The target was a Gcp-like domain-containing protein from Bacteroidota.

Target sequence: MALLLHIDTATAYAGVCLSLNGKVLAMKEHADQKNHAAFLQPAIQEIMKMAGKSLANIDAIAVTAGPGSYTGIRVGLSSAKGICFALNKPLILLNTLQVIAAAALEHLAIEDKGINTLIYPMIDARRMEVFTGVYNQKLLEIGKTAAIILDHAFFNSLPKEPQIAFCGDGSLKIPAEFISNNKLLINSQHHVNQMITLAEREFEAGNFANLAYAEPFYVKEFYQAQK

Starting binder sequence: SERAEILEAARRILGRRASAAAQEAFDRIKSAPDSGDPFTLVLGASYVYSIFDMDDDDDDDDDDDEDDEIVFELLRAVRRFVRSDRRRRDR

The two are predicted to dock like this:
């Protein structure tokens, strides 16, 4: 039973969400990437007030740590670290691609019953690249986060047996000829509340970041990959 | 006072990176009530940290480490205030 604060500013769609026992108590979202920093403090204050909770009652804070917008990720992570440090609360880091995959899985669970599916969440990167990874239907990472080029070699390397679901804003770069009966494009927006199940798992497992050393390594590594 | 320490730490940060956003962050800390909820100061300090950290560039600039230390001085001052306020309330 945990009271968790969730922060996602890794993409253009920012949000804060407070959950208790895996259920949303209050949530606020914002679609203006340039104002993520100005959004967070008032939004956190408002959702705590709406829920009738004090920040002292929070059991942990979960934040998306990348890949995604370099500036956006730093805003969210810095805010989370500041609160966790001041209040002596645990910090949970989540992969942005995993959250995007969670949103896609919710869509699939309604439509594609009983089909084994691998989920390829994708975030737009520079040029012809995307950041992607591979997740199963339990949202376990089975293919590591990497920058890839969406070319014939990539699509020819995909497994043949499972259904494949592409999602996230990077999936919009996929040429239509690679979409088929078993290669789906899931056009859904993820929201901050899709962090809840993932954060609950990390909280129950005791998987907390070290506040002194928590950094958005994925964001900096991705920007420096082409030196 | 503990509040004065927090305001002084926030002024040092504003002096290193003067901007409209940094000034707004400072003003939020300054407007927090003296006898008020310590969590307003916590949120204000994390706003200062997020704005200051958001303006980092990708250059190999050693100033990023110094900026982090100054911001953590602010956060430590707020943490001391929160702990001191709890002890006063437990009397």
């Amino acid at each position: 039973m945990a009271l968790l604060l969730h922060i996602d500013t890794a993409t253009a769609y920012a949000g804060v969400c407070l959950s208790l026992n895996g259920k949303v108590l209050a949530m606020k979202e914002h679609a203006d990437q340039k104002n993520h920093a100005a959004f967070l403090q008032p939004a956190i204050q408002e959702i705590m007030k709406m829920a009738g909770k004090s920040l002292a009652n929070i059991d942990a804070i979960a934040v998306t740590a990348g890949p995604g917008s370099y500036t956006g990720i730093r805003v969210g992570l810095s805010s989370a670290k500041g609160i966790c440090f001041a209040l002596n609360k645990p910090l949970i880091l989540l992969n942005t691609l995993q959250v995007i995959a969670a949103a896609a899985l919710e869509h699939l669970a309604i439509e594609d019953k009983g089909i084994n599916t691998l989920i390829y969440p994708m975030i737009d990167a520079r040029r012809m690249e995307v950041f992607t990874g591979v997740y199963n239907q339990k949202l376990l990472e089975i293919g590591k986060t990497a920058a890839i080029i969406l070319d014939h070699a990539f699509f020819n390397s995909l497994p043949k047996e499972p259904q494949i679901a592409f999602c996230g804003d990077g999936s919009l770069k996929i040429p239509a000829e690679f979409i088929s009966n078993n290669k789906l494009l899931i056009n859904s927006q993820h929201h901050v509340n899709q962090m809840i199940t993932l954060a609950e798992r990390e909280f129950e497992a005791g998987n907390f970041a070290n506040l002194a050393y928590a950094e958005p390594f994925y964001v900096k590594e991705f920007y420096q990959a082409q030196k | 006072s503990e509040r004065a320490e927090i305001l002084e730490a926030a002024r040092r940060i504003l002096g290193r990176r003067a901007s409209a956003a940094a000034q707004e962050a400072f003003d939020r800390i300054k407007s927090a009530p003296d006898s008020g909820d310590p969590f307003t100061l916590v949120l204000g300090a994390s706003y200062v940290y997020s704005i200051f950290d958001m303006d980092d560039d990708d250059d190999d600039d050693d100033d990023d480490d110094e900026d982090d230390e100054i911001v953590f001085e602010l956060l430590r001052a707020v943490r001391r205030f929160v702990r001191s306020d709890r002890r006063r309330r437990d009397r």

All structures and binding outcomes here were computed predictions, and none was measured in an experiment.

## Design 1: F39A

Phe39, in binder helix 3, lay against the target's Leu55, Ala56 and Leu87. In silico, F39A greatly raised affinity, and this design became the parent, the best so far and the basis for further mutations.

Ala39 touched only Leu55, but the binder's Asp37 and Thr40 gained hydrogen bonds to target Ser54 and Gln45, and its Val42 reached Leu55. Removing the ring probably let the helix settle more snugly.

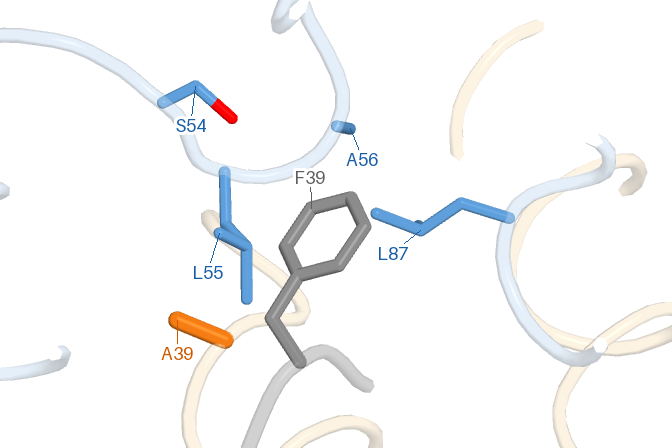
F39A beside target Ser54, Leu55, Ala56 and Leu87, with the old side chain gray, the new one orange and target residues blue. Each close-up shows one of several predicted models, with close polar atoms joined by dashes; the discussion ignores those that don't recur across predictions.

## Design 2: A39L

The parent's Ala39 rested on target Leu55. In this binder, A39L reduced predicted binding and was discarded.

Leu39 reached the target's Gln45 and Met48 as well as Leu55, but contacts disappeared elsewhere, including the salt bridge from binder Asp53 to target Arg74. Since alanine outperformed both leucine and phenylalanine, bulk here seemed to interfere with the overall fit.

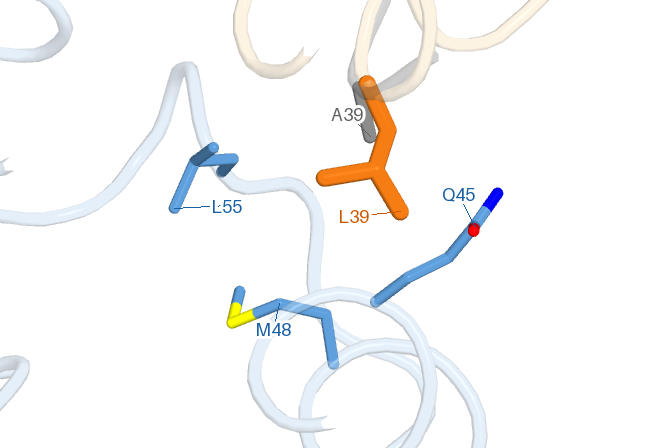
A39L with target Gln45, Met48 and Leu55.

## Design 3: L43Q

Leu43, in binder helix 3, nestled among the target's Gln41, Ile44, Gln45, Leu55 and Ile83. The predicted affinity class for L43Q was severely compromised, and the parent stayed.

Gln43 hydrogen-bonded to the side chain and backbone of target Gln41 but left both isoleucines, and binder Thr40 lost its bond to Gln45. The new hydrogen bonds apparently could not repay the loss of hydrophobic packing and the cost of stripping water from an amide.

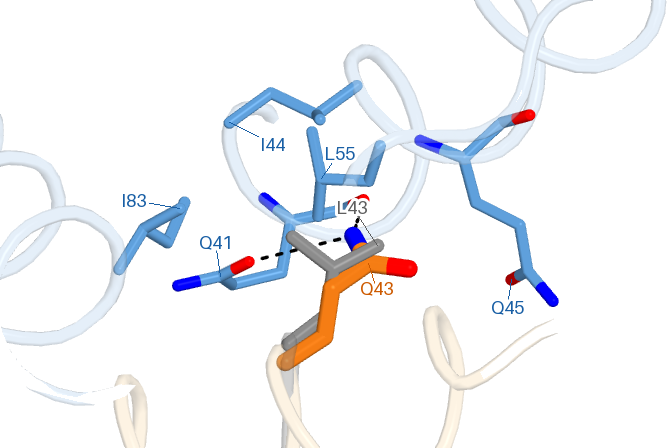
L43Q among target Gln41, Ile44, Gln45, Leu55 and Ile83.

## Design 4: D68R

Asp68, in binder helix 4, had no lasting contact with the target. D68R raised affinity in silico and was carried forward.

Arg68 made no lasting contact either. Binder Arg79 gained packing against target Asn88, while binder Asp53 lost its salt bridge to Arg74, a trade that did not explain the gain. The arginine may have eased repulsion within this very acidic stretch of the binder.

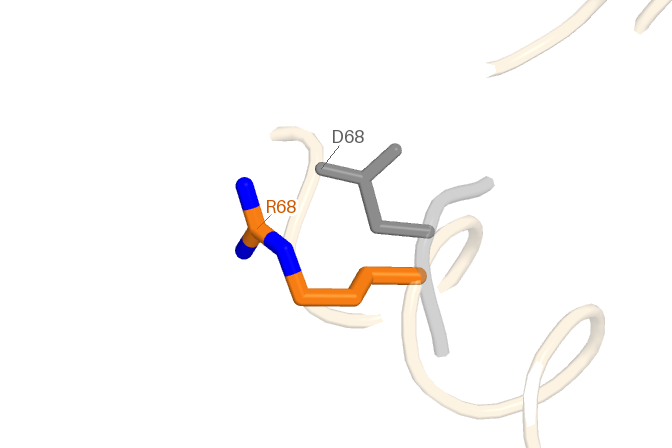
D68R, with no target residue near enough to draw.

## Design 5: Y47K

Tyr47, in binder helix 3, leaned on the target's Ala37 and Gln41. Y47K boosted this binder's predicted binding and joined the parent.

Lys47 still packed against Gln41 and added a hydrogen bond to the backbone of Ala37. Elsewhere, binder Arg28 bonded to target Gln45, and binder Tyr49 gained packing on target Phe85 as Arg79 lost it. A flexible chain ending in a hydrogen-bond donor probably suited this polar spot better than a rigid ring.

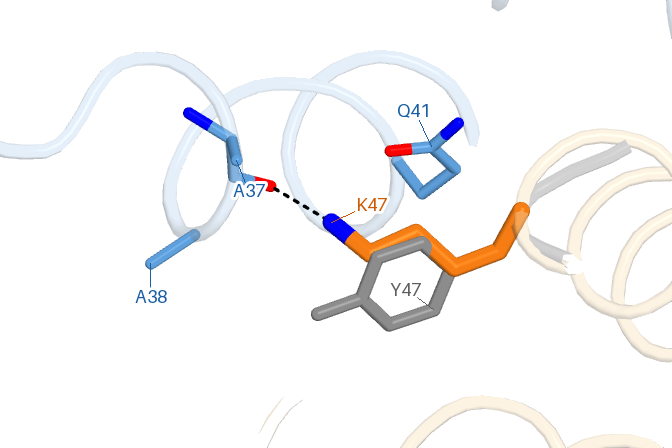
Y47K near target Ala37, Ala38 and Gln41.

## Design 6: L75T

Leu75, in binder helix 4, packed against target Phe85. The computed affinity class for L75T was badly compromised, and the mutation was dropped.

The binder could no longer be placed on the target with confidence, so no new contacts could be assigned. Threonine is shorter, more polar and less favorable in helices than leucine, and it may have weakened both the packing on Phe85 and the helix itself.

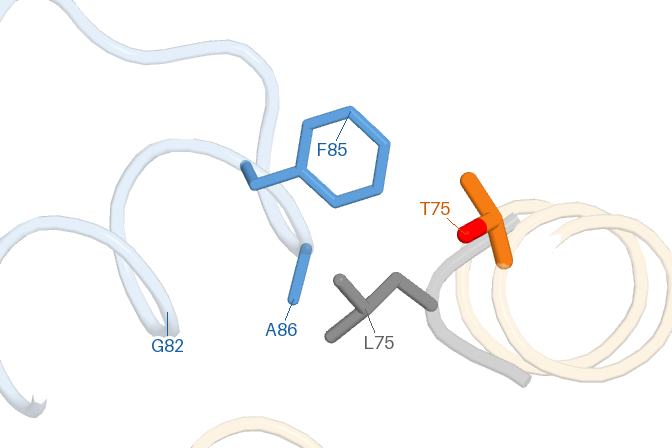
L75T with target Gly82, Phe85 and Ala86.

## Design 7: R91Q

Arg91, the binder's last residue, formed no persistent target contact. In silico, R91Q left affinity about the same, so the parent was retained.

Gln91 also stayed clear of the target, which probably made the charge at this terminus unimportant. A salt bridge from binder Asp57 to target Arg74 vanished without evident cost.

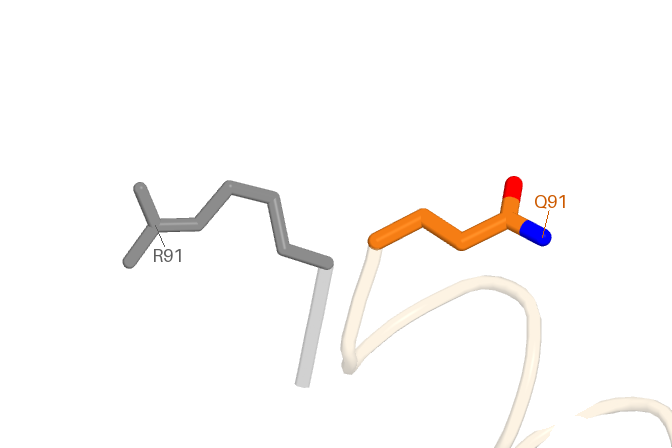
R91Q, with no target residue within drawing range.

## Design 8: R86L

Arg86, in binder helix 4, hydrogen-bonded to target Asn57 but sat near the like-charged target Lys89. In this binder, R86L did not appreciably alter predicted binding and was not kept.

Leu86 packed against target Ala56 instead. The lost hydrogen bond may have been balanced by this nonpolar contact and by relief of the repulsion.

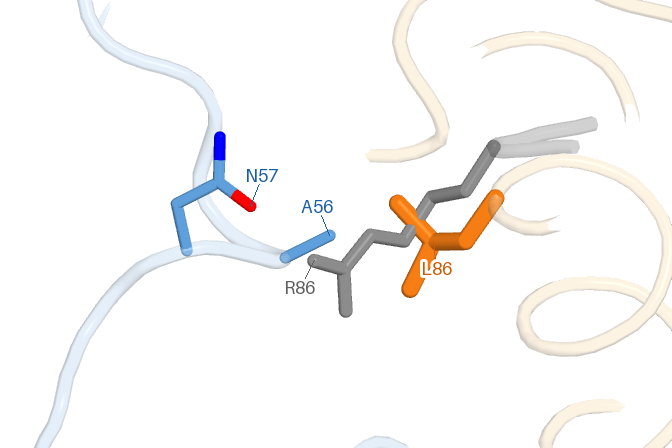
R86L beside target Ala56 and Asn57.

## Design 9: P38H

Pro38, in binder helix 3, only grazed the target's Ser54 and Ala56. The predicted affinity class for P38H was essentially unaltered, and the parent stood.

His38 held no steady contact, and binder Arg86 was no longer close to target Lys89. The proline had probably contributed too little at the interface to be missed.

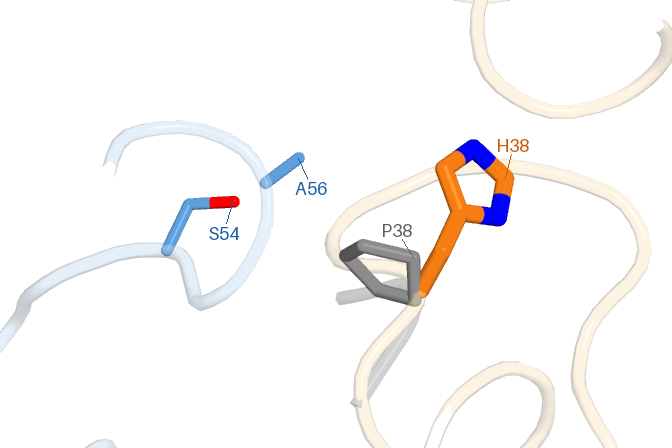
P38H near target Ser54 and Ala56.

## Design 10: V78I

Val78, in binder helix 4, brushed target Ala86. V78I lowered affinity in silico and was set aside.

Ile78 touched Ala86 just as lightly, so the contacts did not account for the decline. The extra carbon might have crowded the binder's own packing.

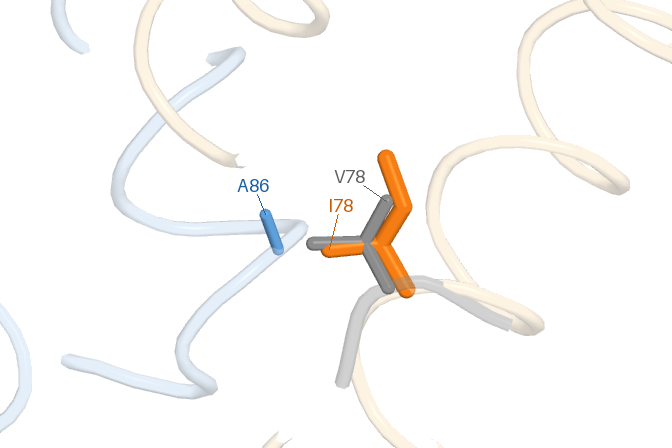
V78I next to target Ala86.

## Design 11: M54F

Met54, in binder helix 3, packed against the target's Arg74 and Val75 and made a backbone hydrogen bond to Arg74. M54F made little difference to this binder's predicted binding and was not adopted.

Phe54 had no stable target contact, and binder Asp53 let go of Arg74 and Ser78. However, binder Asp55 formed a salt bridge with target Lys81, and binder Asp56 packed against Arg74. The neighboring acidic residues seemed to compensate by rearranging.

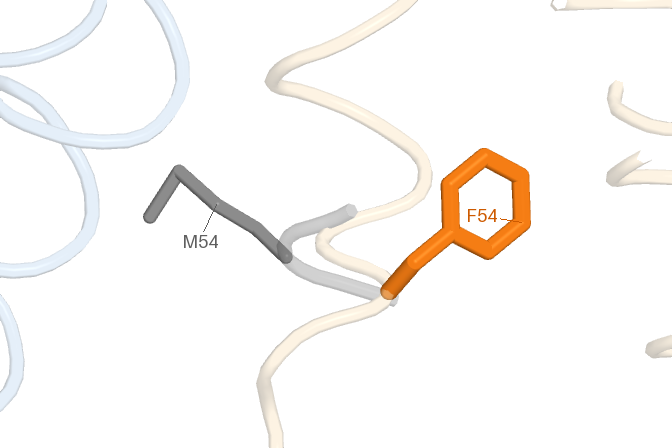
M54F with the old binder superimposed on the new pose and no target residue close enough to show.

## Design 12: D53Q

Asp53, in binder helix 3, made a backbone hydrogen bond to target Arg74, and both packed against and hydrogen-bonded to target Ser78. The modelled affinity class for D53Q was about unchanged, leaving the parent in place.

Gln53 preserved the backbone bond and the packing, while binder Ser50 took over the hydrogen bond to Ser78. A negative charge therefore appeared dispensable here.

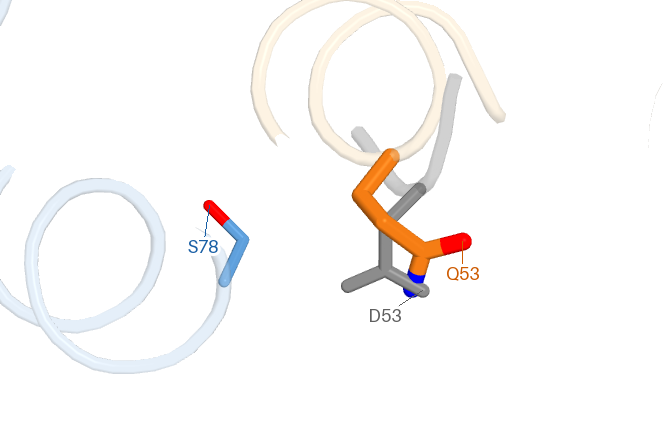
D53Q against target Ser78.

## Design 13: R79S

Arg79, in binder helix 4, hydrogen-bonded to the backbone of target Phe85 and lay along Ala86 and Asn88. In silico, R79S had little effect on affinity and was not carried forward.

Ser79 only skimmed Ala86, and binder Asp57 lost its salt bridge to target Arg74. The arginine's contacts may have been worth little because water could replace them and holding a long side chain still costs entropy.

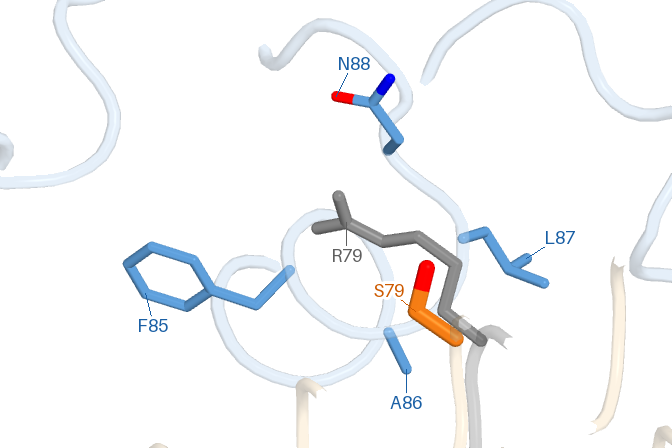
R79S with target Phe85, Ala86, Leu87 and Asn88.

## Design 14: D64R

Asp64, in binder helix 4, did not steadily touch the target. In this binder, D64R boosted predicted binding, and the design became the new parent.

Arg64 also remained off the interface. The salt bridge to target Arg74 passed from binder Asp57 to Asp56, and the hydrogen bond to target Ser78 from binder Asp53 to Ser50. These exchanges offered no clear explanation. As with D68R, less crowding of negative charge may have steadied the binder.

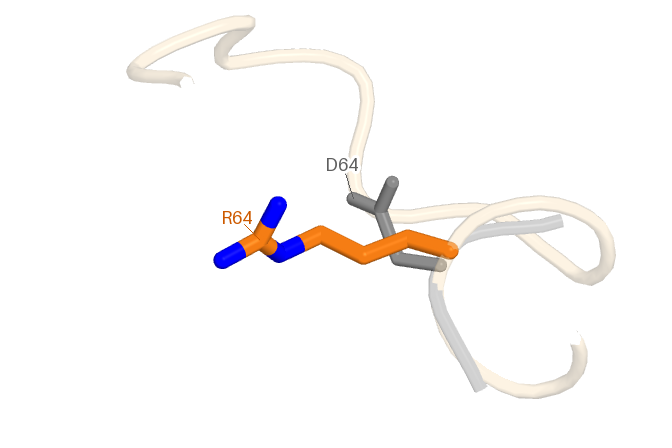
D64R, too far from the target for any of its residues to be drawn.

## Design 15: E24R

Glu24, in binder helix 2, made glancing contact with the target's Gln41 and Pro42. The predicted affinity class for E24R was compromised, so the parent was kept.

Arg24 had no lasting target contact. Binder Arg28 and Tyr49 lost their packing on target Gln41 and Phe85, respectively, and the bond to Ser78 returned from Ser50 to Asp53. Glu24 lay one helical turn from Arg28 and may have held it in position, whereas another arginine would have repelled it.

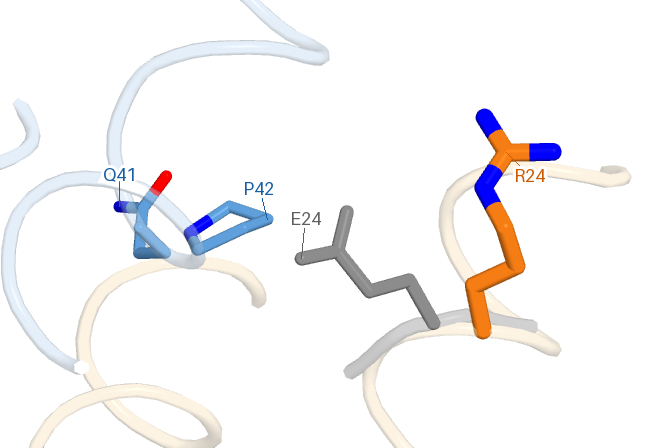
E24R near target Gln41 and Pro42.

## Design 16: F72I

Phe72, in binder helix 4, rested against target Phe85. In silico, F72I lowered affinity and was rejected.

Ile72 still touched Phe85, but binder Tyr49 no longer did, and binder Leu75 and Arg28 lost their packing on target Ala86 and Gln41, respectively. The broad aromatic ring probably supported the cluster around Phe85 better than a branched aliphatic chain.

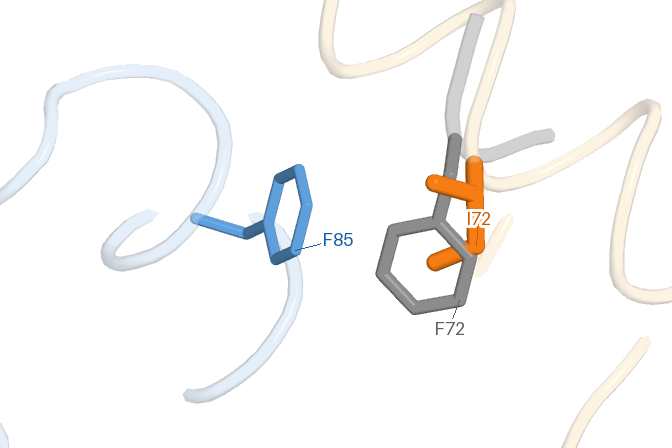
F72I against target Phe85.

## What the target favored

The best binder was design 14, F39A+Y47K+D64R+D68R. Its predicted binding was far better than that of the starting design, and its interface was modelled with confidence.

Final sequence: SERAEILEAARRILGRRASAAAQEAFDRIKSAPDSGDPATLVLGASKVYSIFDMDDDDDDDDDRDEDREIVFELLRAVRRFVRSDRRRRDR

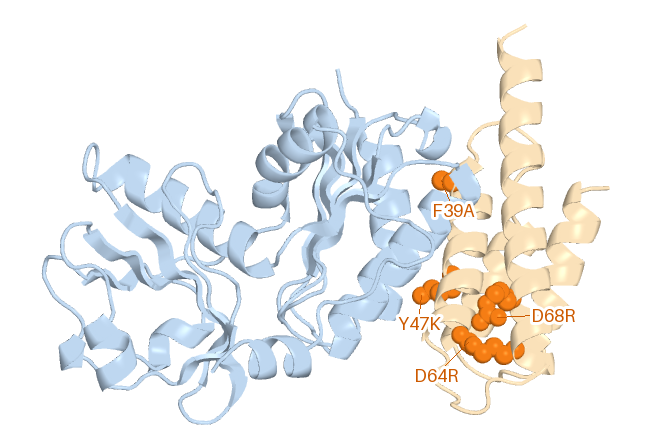
The final complex, with the target pale blue, the binder pale orange and the side chains changed from the start as orange spheres.

The predictions favored an interface carried by binder helices 3 and 4, with two hydrophobic anchors. Leu43, alongside the untested Val42, covered the target's Leu55 and Ile83, while Phe72 and Leu75, joined by Tyr49, gathered around target Phe85. Leucine was preferred at 43 and 75, and an aromatic ring at 72. Position 39 did best with a small side chain, and position 47 with a lysine that reached the backbone of target Ala37.

Away from the interface, the predictions favored arginine over aspartate at binder positions 64 and 68, but glutamate over arginine at 24, so positive charge was not a general remedy. Positions 38, 53, 54, 79, 86 and 91 each tolerated the one substitution tried, although several made visible contacts. The changes to avoid, on these predictions, were polar residues at 43 or 75, bulk at 39, isoleucine at 72 or 78, and a reversal of charge at 24.